# Mutating a nanobody against a META domain-containing protein

The target was a META domain-containing protein from Pseudomonadota: MRALAGALFALSLAACATSAPPPGNVHLAGTSWLRVDDLDANPHGATMSFTAEGASGETGCNRWFSAVTQNGEALRFGNIGTTRRACLTGMQADTERNLLQALRATRYAHYDQDALVLLDEQQTVIARFNAQ

The starting nanobody, numbered sequentially along its chain, was: QVKLQESGGGLVQPGESLTLSCAVSVRLSSINLAGWYRQAPGKQREMVASIFSDGITYYLDSVKGRFTVSRDNTKNTVKLQMNSLKPEDTAIYYCNAVKLYRGDYAEYWGQGTQVTVSS

Predicted complex (target, then binder):
Amino acid sequence: MRALAGALFALSLAACATSAPPPGNVHLAGTSWLRVDDLDANPHGATMSFTAEGASGETGCNRWFSAVTQNGEALRFGNIGTTRRACLTGMQADTERNLLQALRATRYAHYDQDALVLLDEQQTVIARFNAQ
Amino acid sequence: QVKLQESGGGLVQPGESLTLSCAVSVRLSSINLAGWYRQAPGKQREMVASIFSDGITYYLDSVKGRFTVSRDNTKNTVKLQMNSLKPEDTAIYYCNAVKLYRGDYAEYWGQGTQVTVSS
């Protein structure tokens, strides 16, 4: 985790001392995620993958992409672009709108067990993703 | 400023193949997403195929299995191999490129190349 200047807890938990997940250590580059808190609305799901340069995925309708800034658990998406095709169903359009709204509102991320949780500035949970 | 120049369009019979090529004026390694859109008369422009810098691709459902997008970083080109062409594929095809900047992105378009599949 390159951006962990304030994440000393991750280093203290790197030892083979416990089975508890390390607090405050969010490693995102190279990871891929499926949004799970809205699957009833869109069974195809929205996805998010991180690279060294940013993030991209499926909205349920289009491909999306964005630059990412991360410092420890602080996470911010830049302006978000999409491939801009018309969605086939209202459900797909709703899934896209809800994902993009969540991405724009994101200020923090952390792991809850194996799930990736996105939080807004008030630290309210706004999206939940499982590893792919 | 990124400039995109398409080539390879033309008139073909149904079932034939064409290869579109897009010359990119900067190192292709600096382009995070490249791809192809098309616009038929009276219709909105639609994404046909996209390829990310890490090689992940995305296709319009109606072309999946027939079209293949690829990047050639050595020649600074993005290609679209179009097989089993149908009259419904008739459109102007546009090359598209996206560069990510800190906090934002820039998007670039070519001028388009006509593909006509006779009926």
């Amino acid at each position: 985790m390159r951006a962990l200047a304030g994440a000393l807890f991750a280093l203290s938990l790197a030892a083979c001392a416990t089975s508890a997940p390390p607090p405050g250590n969010v490693h995102l580059a190279g990871t891929s995620w499926l949004r799970v808190d809205d699957l009833d609305a869109n069974p195809h799901g929205a996805t998010m993958s991180f690279t060294a340069e940013g993030a991209s995925g499926e909205t349920g309708c289009n491909r999306w992409f964005s630059a990412v800034t991360q410092n420890g658990e602080a996470l911010r998406f830049g302006n978000i672009g999409t491939t801009r095709r018309a969605c086939l169903t209202g459900m797909q359009a709703d899934t896209e709108r809800n994902l993009l709204q969540a991405l724009r509102a994101t200020r923090y991320a952390h792991y809850d067990q194996d799930a990736l949780v996105l939080l807004d500035e008030q630290q309210t949970v706004i999206a939940r993703f499982n590893a792919q | 400023q990124v400039k995109l120049q398409e080539s390879g369009g033309g008139l073909v019979q149904p079932g034939e193949s064409l290869t579109l090529s897009c010359a990119v004026s900067v190192r292709l390694s600096s382009i995070n997403l490249a791809g192809w859109y098309r616009q038929a008369p009276g219709k909105q422009r639609e994404m046909v195929a996209s390829i990310f810098s890490d090689g992940i691709t995305y296709y319009l459902d109606s072309v999946k299995g027939r079209f293949t997008v690829s990047r050639d970083n050595t020649k600074n080109t993005v290609k679209l191999q179009m097989n089993s062409l149908k009259p419904e594929d008739t459109a102007i095809y546009y090359c598209n490129a996206v560069k990510l900047y800190r906090g934002d992105y820039a998007e670039y378009w070519g001028q388009g190349t006509q593909v006509t599949v006779s009926s």

All structures and binding outcomes here came from computed predictions of the interface, and none was measured.

## Leucine 33 to valine

The first mutation shortened the nanobody's Leu33, in CDR1, which rested on target Phe65. The mutant ranked better than the starting design and became the reference. Val33 still reached Phe65, and binder Phe52 now joined it there. A compact, β-branched side chain probably let its neighbours settle around the ring.

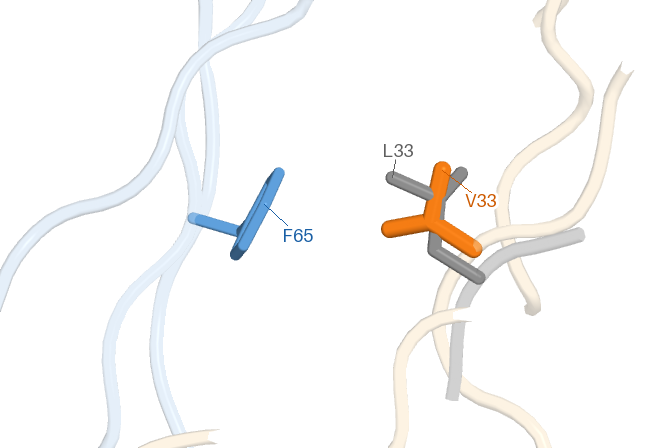
Leucine 33 to valine beside target Phe65, with the old side chain gray, the new one orange and the target blue. In every panel, a dashed line is a polar contact in that particular model; the text counts only contacts that most of the models share.

## Glutamate 107 to tyrosine

In CDR3, Glu107 formed a salt bridge with target Arg84. With tyrosine there, predicted affinity fell steeply. No reliable pose emerged, plausibly because a neutral ring could not replace the charge pairing.

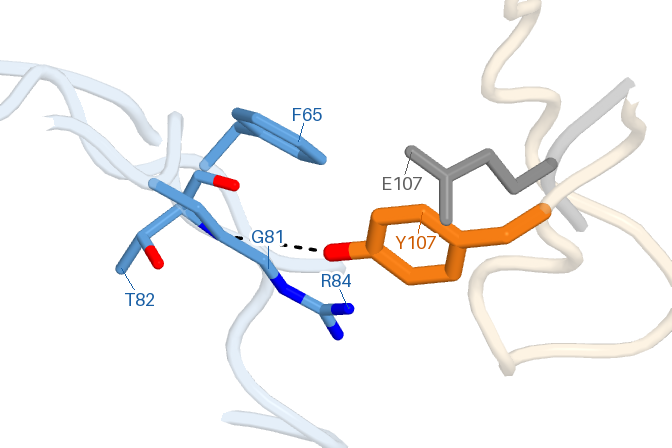
Glutamate 107 to tyrosine, with target Phe65, Gly81, Thr82 and Arg84.

## Asparagine 32 to serine, phenylalanine 52 to methionine, valine 98 to histidine

Asn32 in CDR1 grazed target Glu53, Phe52 in CDR2 lay against target Ser56, Arg63 and Phe65, and Val98 in CDR3 also met Phe65. The triple mutant ranked far worse and could not be placed with confidence. Disturbed hydrophobic packing around Phe65 was a possible cause, though no single mutation could be blamed.

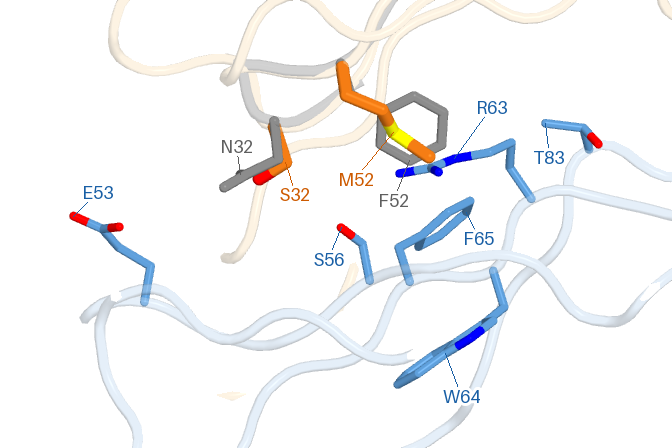
Phenylalanine 52 to methionine and asparagine 32 to serine, overlaid on the reference pose near target Glu53, Ser56, Arg63 and Phe65.

## Tyrosine 101 to tryptophan

Tyr101 of CDR3 only brushed target Ala67. Enlarging it to tryptophan lowered predicted affinity. The indole found no lasting partner, while binder Tyr58 picked up target Glu58, and neither change readily explained the loss.

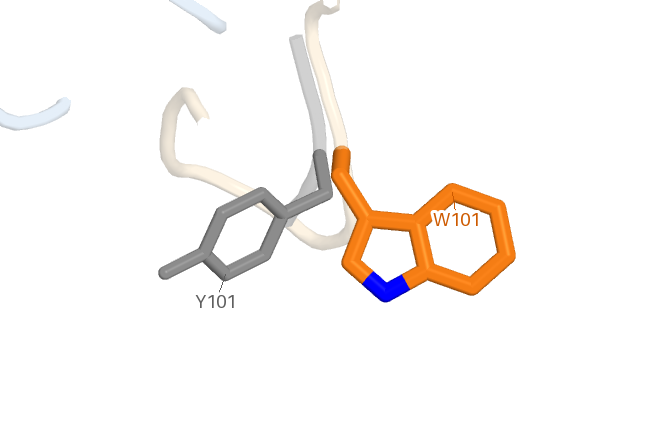
Tyrosine 101 to tryptophan, with no target residue near enough to draw.

## Leucine 100 to isoleucine, tyrosine 105 to phenylalanine, glutamate 107 to tryptophan

Within CDR3, Leu100 touched target Ser66 and Ala67, Tyr105 covered target Phe65, Asn79 and Gly81, and Glu107 paired with target Arg84. This combination ranked worse.

Ile100 kept only Ala67, Phe105 held the old contacts and added target Ile80, and Trp107 leaned on Phe65. The salt bridge was gone, as was the backbone hydrogen bond from binder Gly103 to Asn79. The added packing apparently did not repay these polar losses.

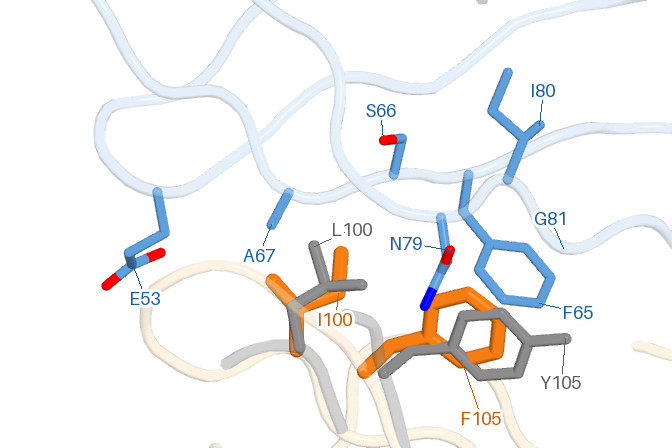
Tyrosine 105 to phenylalanine and leucine 100 to isoleucine, with target Phe65, Ser66, Ala67 and Asn79.

## Serine 50 to glutamine, isoleucine 56 to tyrosine, aspartate 104 to phenylalanine

In CDR2, Ser50 lightly touched target Thr83 and Ile56 sat against target Arg63, while Asp104 in CDR3 hydrogen-bonded to target Asn79. Predicted affinity dropped sharply, leaving no dependable model of the complex. All three replacements were bulkier, so crowding may have contributed, as may the removal of the hydrogen-bonding carboxylate.

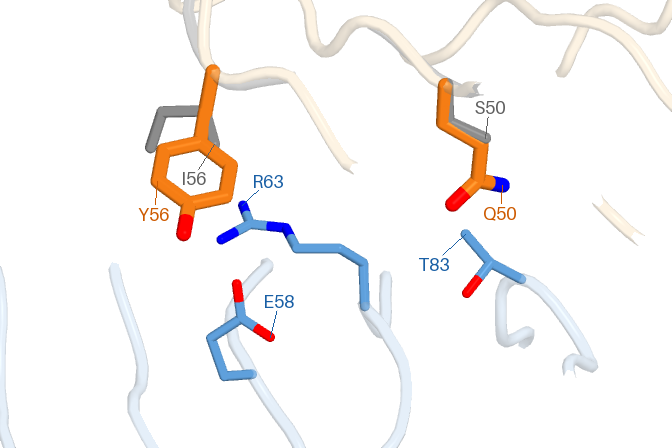
Isoleucine 56 to tyrosine and serine 50 to glutamine, overlaid on the reference pose near target Glu58, Arg63 and Thr83.

## Tyrosine 105 to glycine

Glycine removed the CDR3 ring that lay across target Phe65, Asn79 and Gly81. The mutant ranked far worse, and its placement was uncertain. It had probably lost a central packing surface, and glycine may also have loosened the loop.

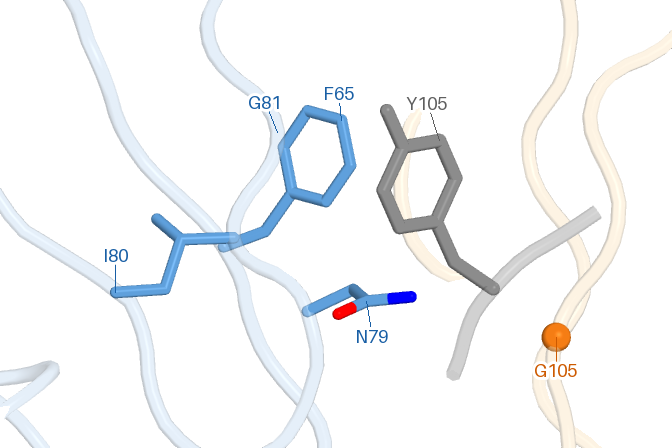
Tyrosine 105 to glycine, overlaid on the reference pose near target Phe65, Asn79, Ile80 and Gly81.

## Valine 33 to leucine, phenylalanine 52 to tyrosine, valine 98 to isoleucine

Binder Val33, Phe52 and Val98 all touched target Phe65, and each was made slightly larger. Predicted affinity fell. Leu33 and Ile98 stayed on Phe65, whereas Tyr52 left it and hydrogen-bonded to the backbone of target Trp64. Leucine had already ranked below valine at position 33, so that reversion could account for the loss without either of the other mutations being harmful.

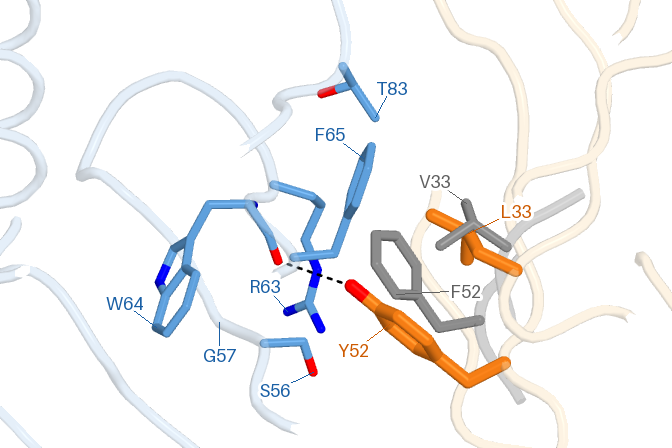
Phenylalanine 52 to tyrosine and valine 33 to leucine, with target Ser56, Arg63, Trp64 and Phe65.

## Valine 33 to isoleucine, valine 98 to asparagine, aspartate 104 to glutamate

Both binder valines contacted target Phe65, and binder Asp104 bonded to target Asn79. Together the mutations ranked far worse and gave no trustworthy pose. A small polar amide may have suited Phe65 poorly, or the longer acid may have missed Asn79.

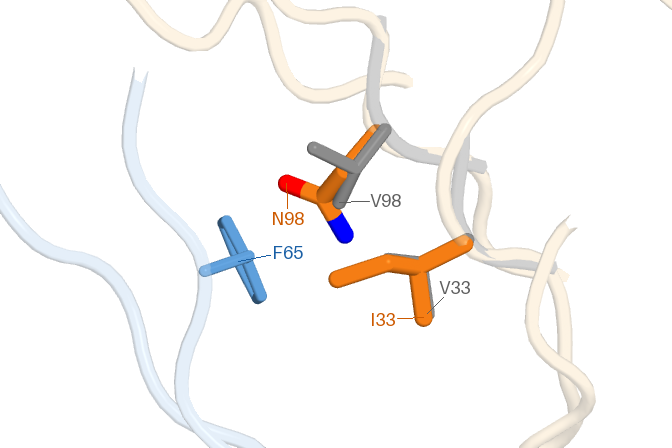
Valine 33 to isoleucine and valine 98 to asparagine, overlaid on the reference pose near target Phe65.

## Valine 33 to isoleucine

Here binder Val33, against target Phe65, was mutated alone. The ranking hardly moved, and the reference kept valine. Ile33 still met Phe65, but the pose shifted: binder Phe52 lost target Arg63 and Phe65, while framework Gln44 gained a hydrogen bond to the backbone of target Ala86. These changes seemed to balance, which pointed to positions 98 and 104 as the likelier trouble in the preceding mutant.

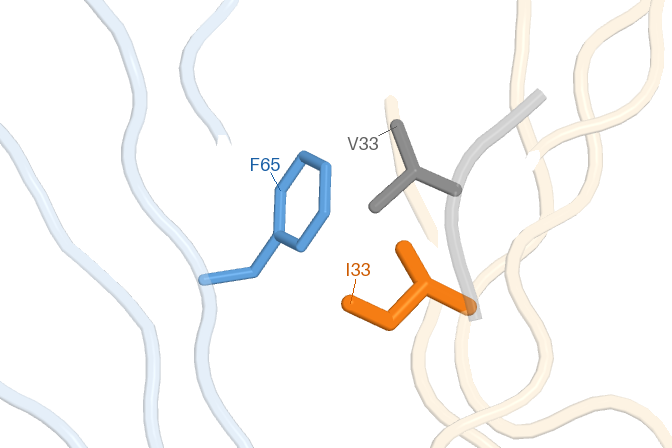
Valine 33 to isoleucine beside target Phe65.

## Tyrosine 58 to aspartate

Tyr58 in CDR2 lay against target Asn62, Arg63 and Thr83, and hydrogen-bonded to target Arg85 and the backbone of target Cys61. With aspartate, predicted affinity rose greatly, and this mutant became the reference.

Asp58 stayed against Arg63 and formed a salt bridge with Arg85. In the framework, Tyr37 and Met47 gained hydrogen bonds to the backbone of target Arg84, and Met47 also reached Arg85. A carboxylate probably suited this arginine-rich patch better than a neutral ring, and its small size may have let the framework approach.

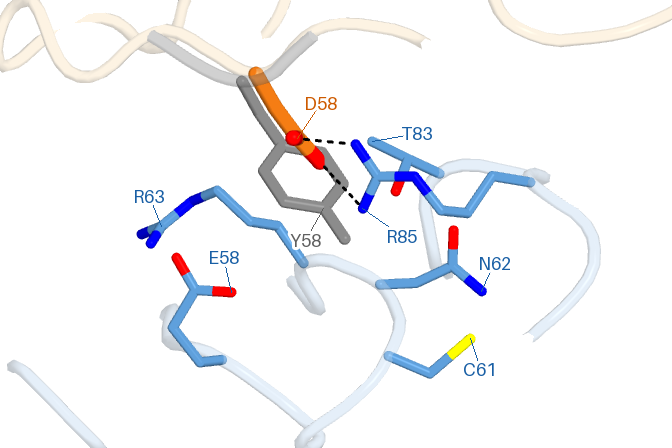
Tyrosine 58 to aspartate, with target Cys61, Asn62, Arg63, Thr83 and Arg85.

## Asparagine 32 to tyrosine, tyrosine 101 to isoleucine, arginine 102 to proline

Binder Asn32 and Tyr101 made glancing contact with target Glu53 and Ala67, respectively, and Arg102 in CDR3 had no regular partner. The mutant ranked better, so all three mutations entered the reference.

Tyr32 spread over target Glu53, Ser56 and Phe65, while Ile101 only skimmed Ala67 and Pro102 made no stable contact. Binder Leu100 gained Ala67, and the framework traded its bonds to target Arg84 for one from Tyr37 to the backbone of target Thr83. The new ring was the most visible explanation, but proline might also have stiffened CDR3, and the effects were not separated.

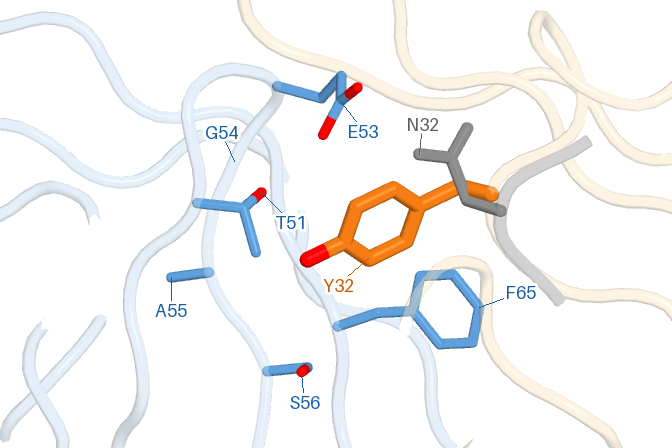
Asparagine 32 to tyrosine, with target Glu53, Ser56 and Phe65.

## Serine 50 to lysine, tyrosine 105 to proline, glutamate 107 to methionine

Binder Ser50 just reached target Thr83, Tyr105 covered target Phe65 and Asn79 through Gly81, and Glu107 paired with target Arg84. A large fall in predicted affinity followed, with no convincing pose. Losing both the ring and the salt bridge was probably enough, so the lysine could not be judged.

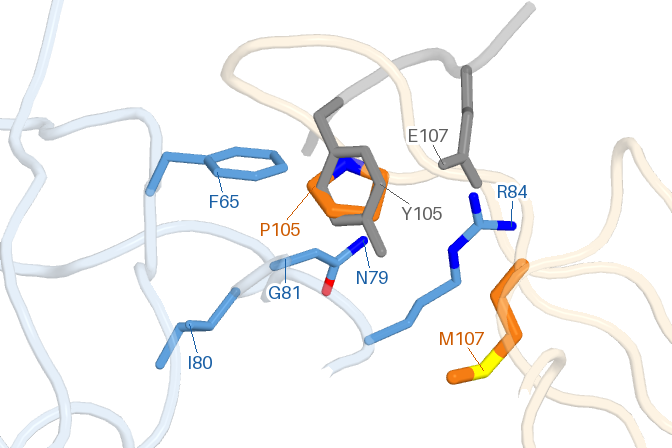
Tyrosine 105 to proline and glutamate 107 to methionine, with target Phe65, Asn79, Gly81 and Arg84.

## Glycine 103 to asparagine

Gly103 in CDR3 shared a backbone hydrogen bond with target Asn79. Asparagine left predicted affinity essentially unchanged and was not kept. The bond survived, presumably because it needed no side chain. Binder Tyr32 added contacts with target Gly54 and Ala55, without evident benefit.

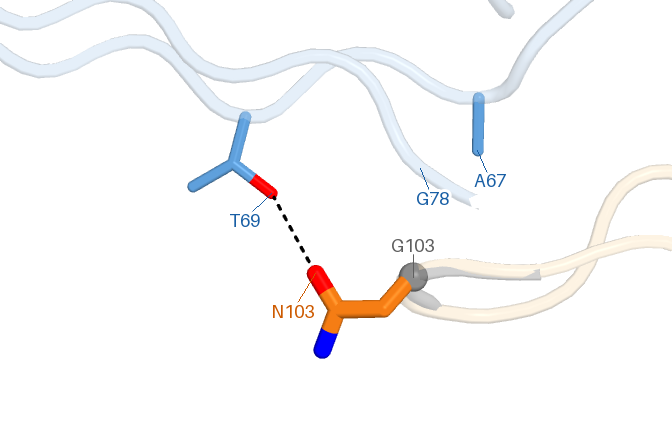
Glycine 103 to asparagine, with target Ala67, Thr69 and Gly78.

## Tyrosine 105 to leucine

Leucine replaced the CDR3 ring spanning target Phe65, Asn79, Ile80 and Gly81. This mutant ranked far worse than the reference. Leu105 retained Phe65 and Asn79 but lost Ile80 and Gly81. Hydrophobicity alone seemed insufficient where a broad, flat ring could cover the target's loop.

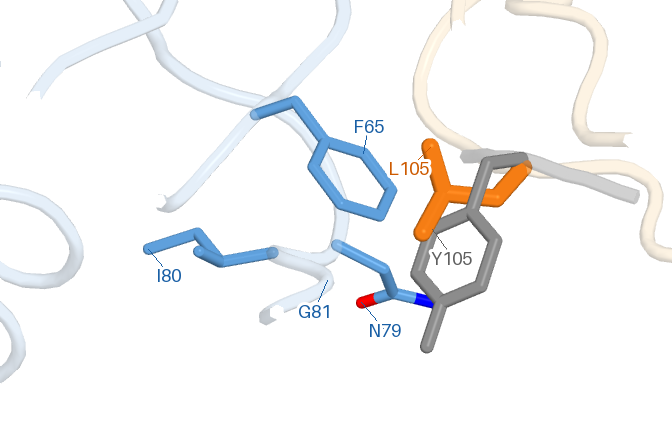
Tyrosine 105 to leucine, with target Phe65, Asn79, Ile80 and Gly81.

## Valine 98 to tyrosine

Val98 in CDR3 sat against target Phe65. Tyrosine ranked about level with it, and the reference stood. Tyr98 kept Phe65 and hydrogen-bonded to target Arg84, while binder Tyr32 gained bonds to target Thr51 and Gly54. The site evidently had room, but the new bonds may only have repaid the cost of displacing water.

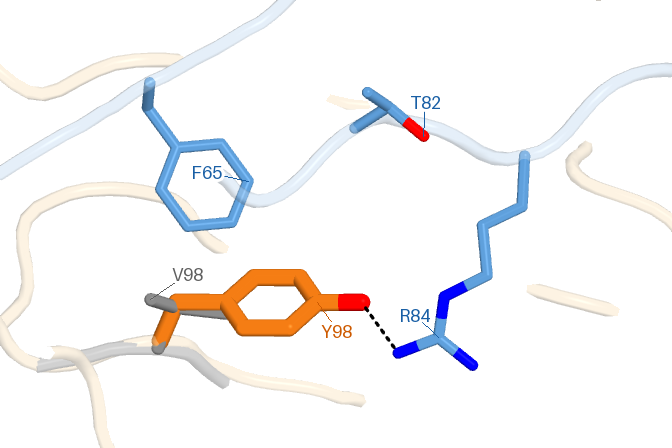
Valine 98 to tyrosine, with target Phe65, Thr82 and Arg84.

## The final design and what the predictions favored

The best design combined asparagine 32 to tyrosine, leucine 33 to valine, tyrosine 58 to aspartate, tyrosine 101 to isoleucine and arginine 102 to proline. It ranked far better than the start, with a confidently predicted interface.

Its sequence was: QVKLQESGGGLVQPGESLTLSCAVSVRLSSIYVAGWYRQAPGKQREMVASIFSDGITDYLDSVKGRFTVSRDNTKNTVKLQMNSLKPEDTAIYYCNAVKLIPGDYAEYWGQGTQVTVSS

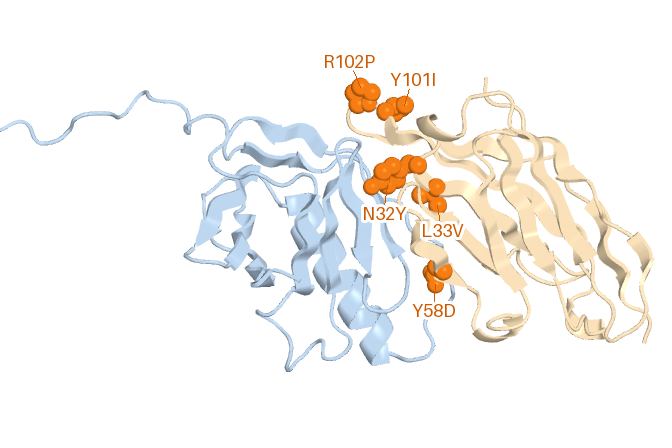
The final complex, with the target pale blue, the nanobody pale orange and the side chains that differ from the start as orange spheres.

The predictions favored enclosing target Phe65 with nonpolar and aromatic binder side chains: Tyr32, Val33, Phe52, Val98 and Tyr105. Position 33 preferred a β-branched residue, 98 accepted valine or tyrosine, and 105 appeared to need an aromatic ring. They also favored acids at binder positions 58 and 107, opposite target Arg85 and Arg84, respectively. Binder Asp104 and the backbone at 103 held target Asn79, while framework Tyr37 and Met47 engaged target Thr83.

The changes to avoid, by these predictions, were removing the ring at 105 or the charge at 107, and placing leucine at 33 or tryptophan at 101. Replacing Asp104 looked risky, though it was tested only in combinations. Extra contacts alone often brought nothing, and the clearest predicted gain came from matching a target arginine with a short acidic side chain.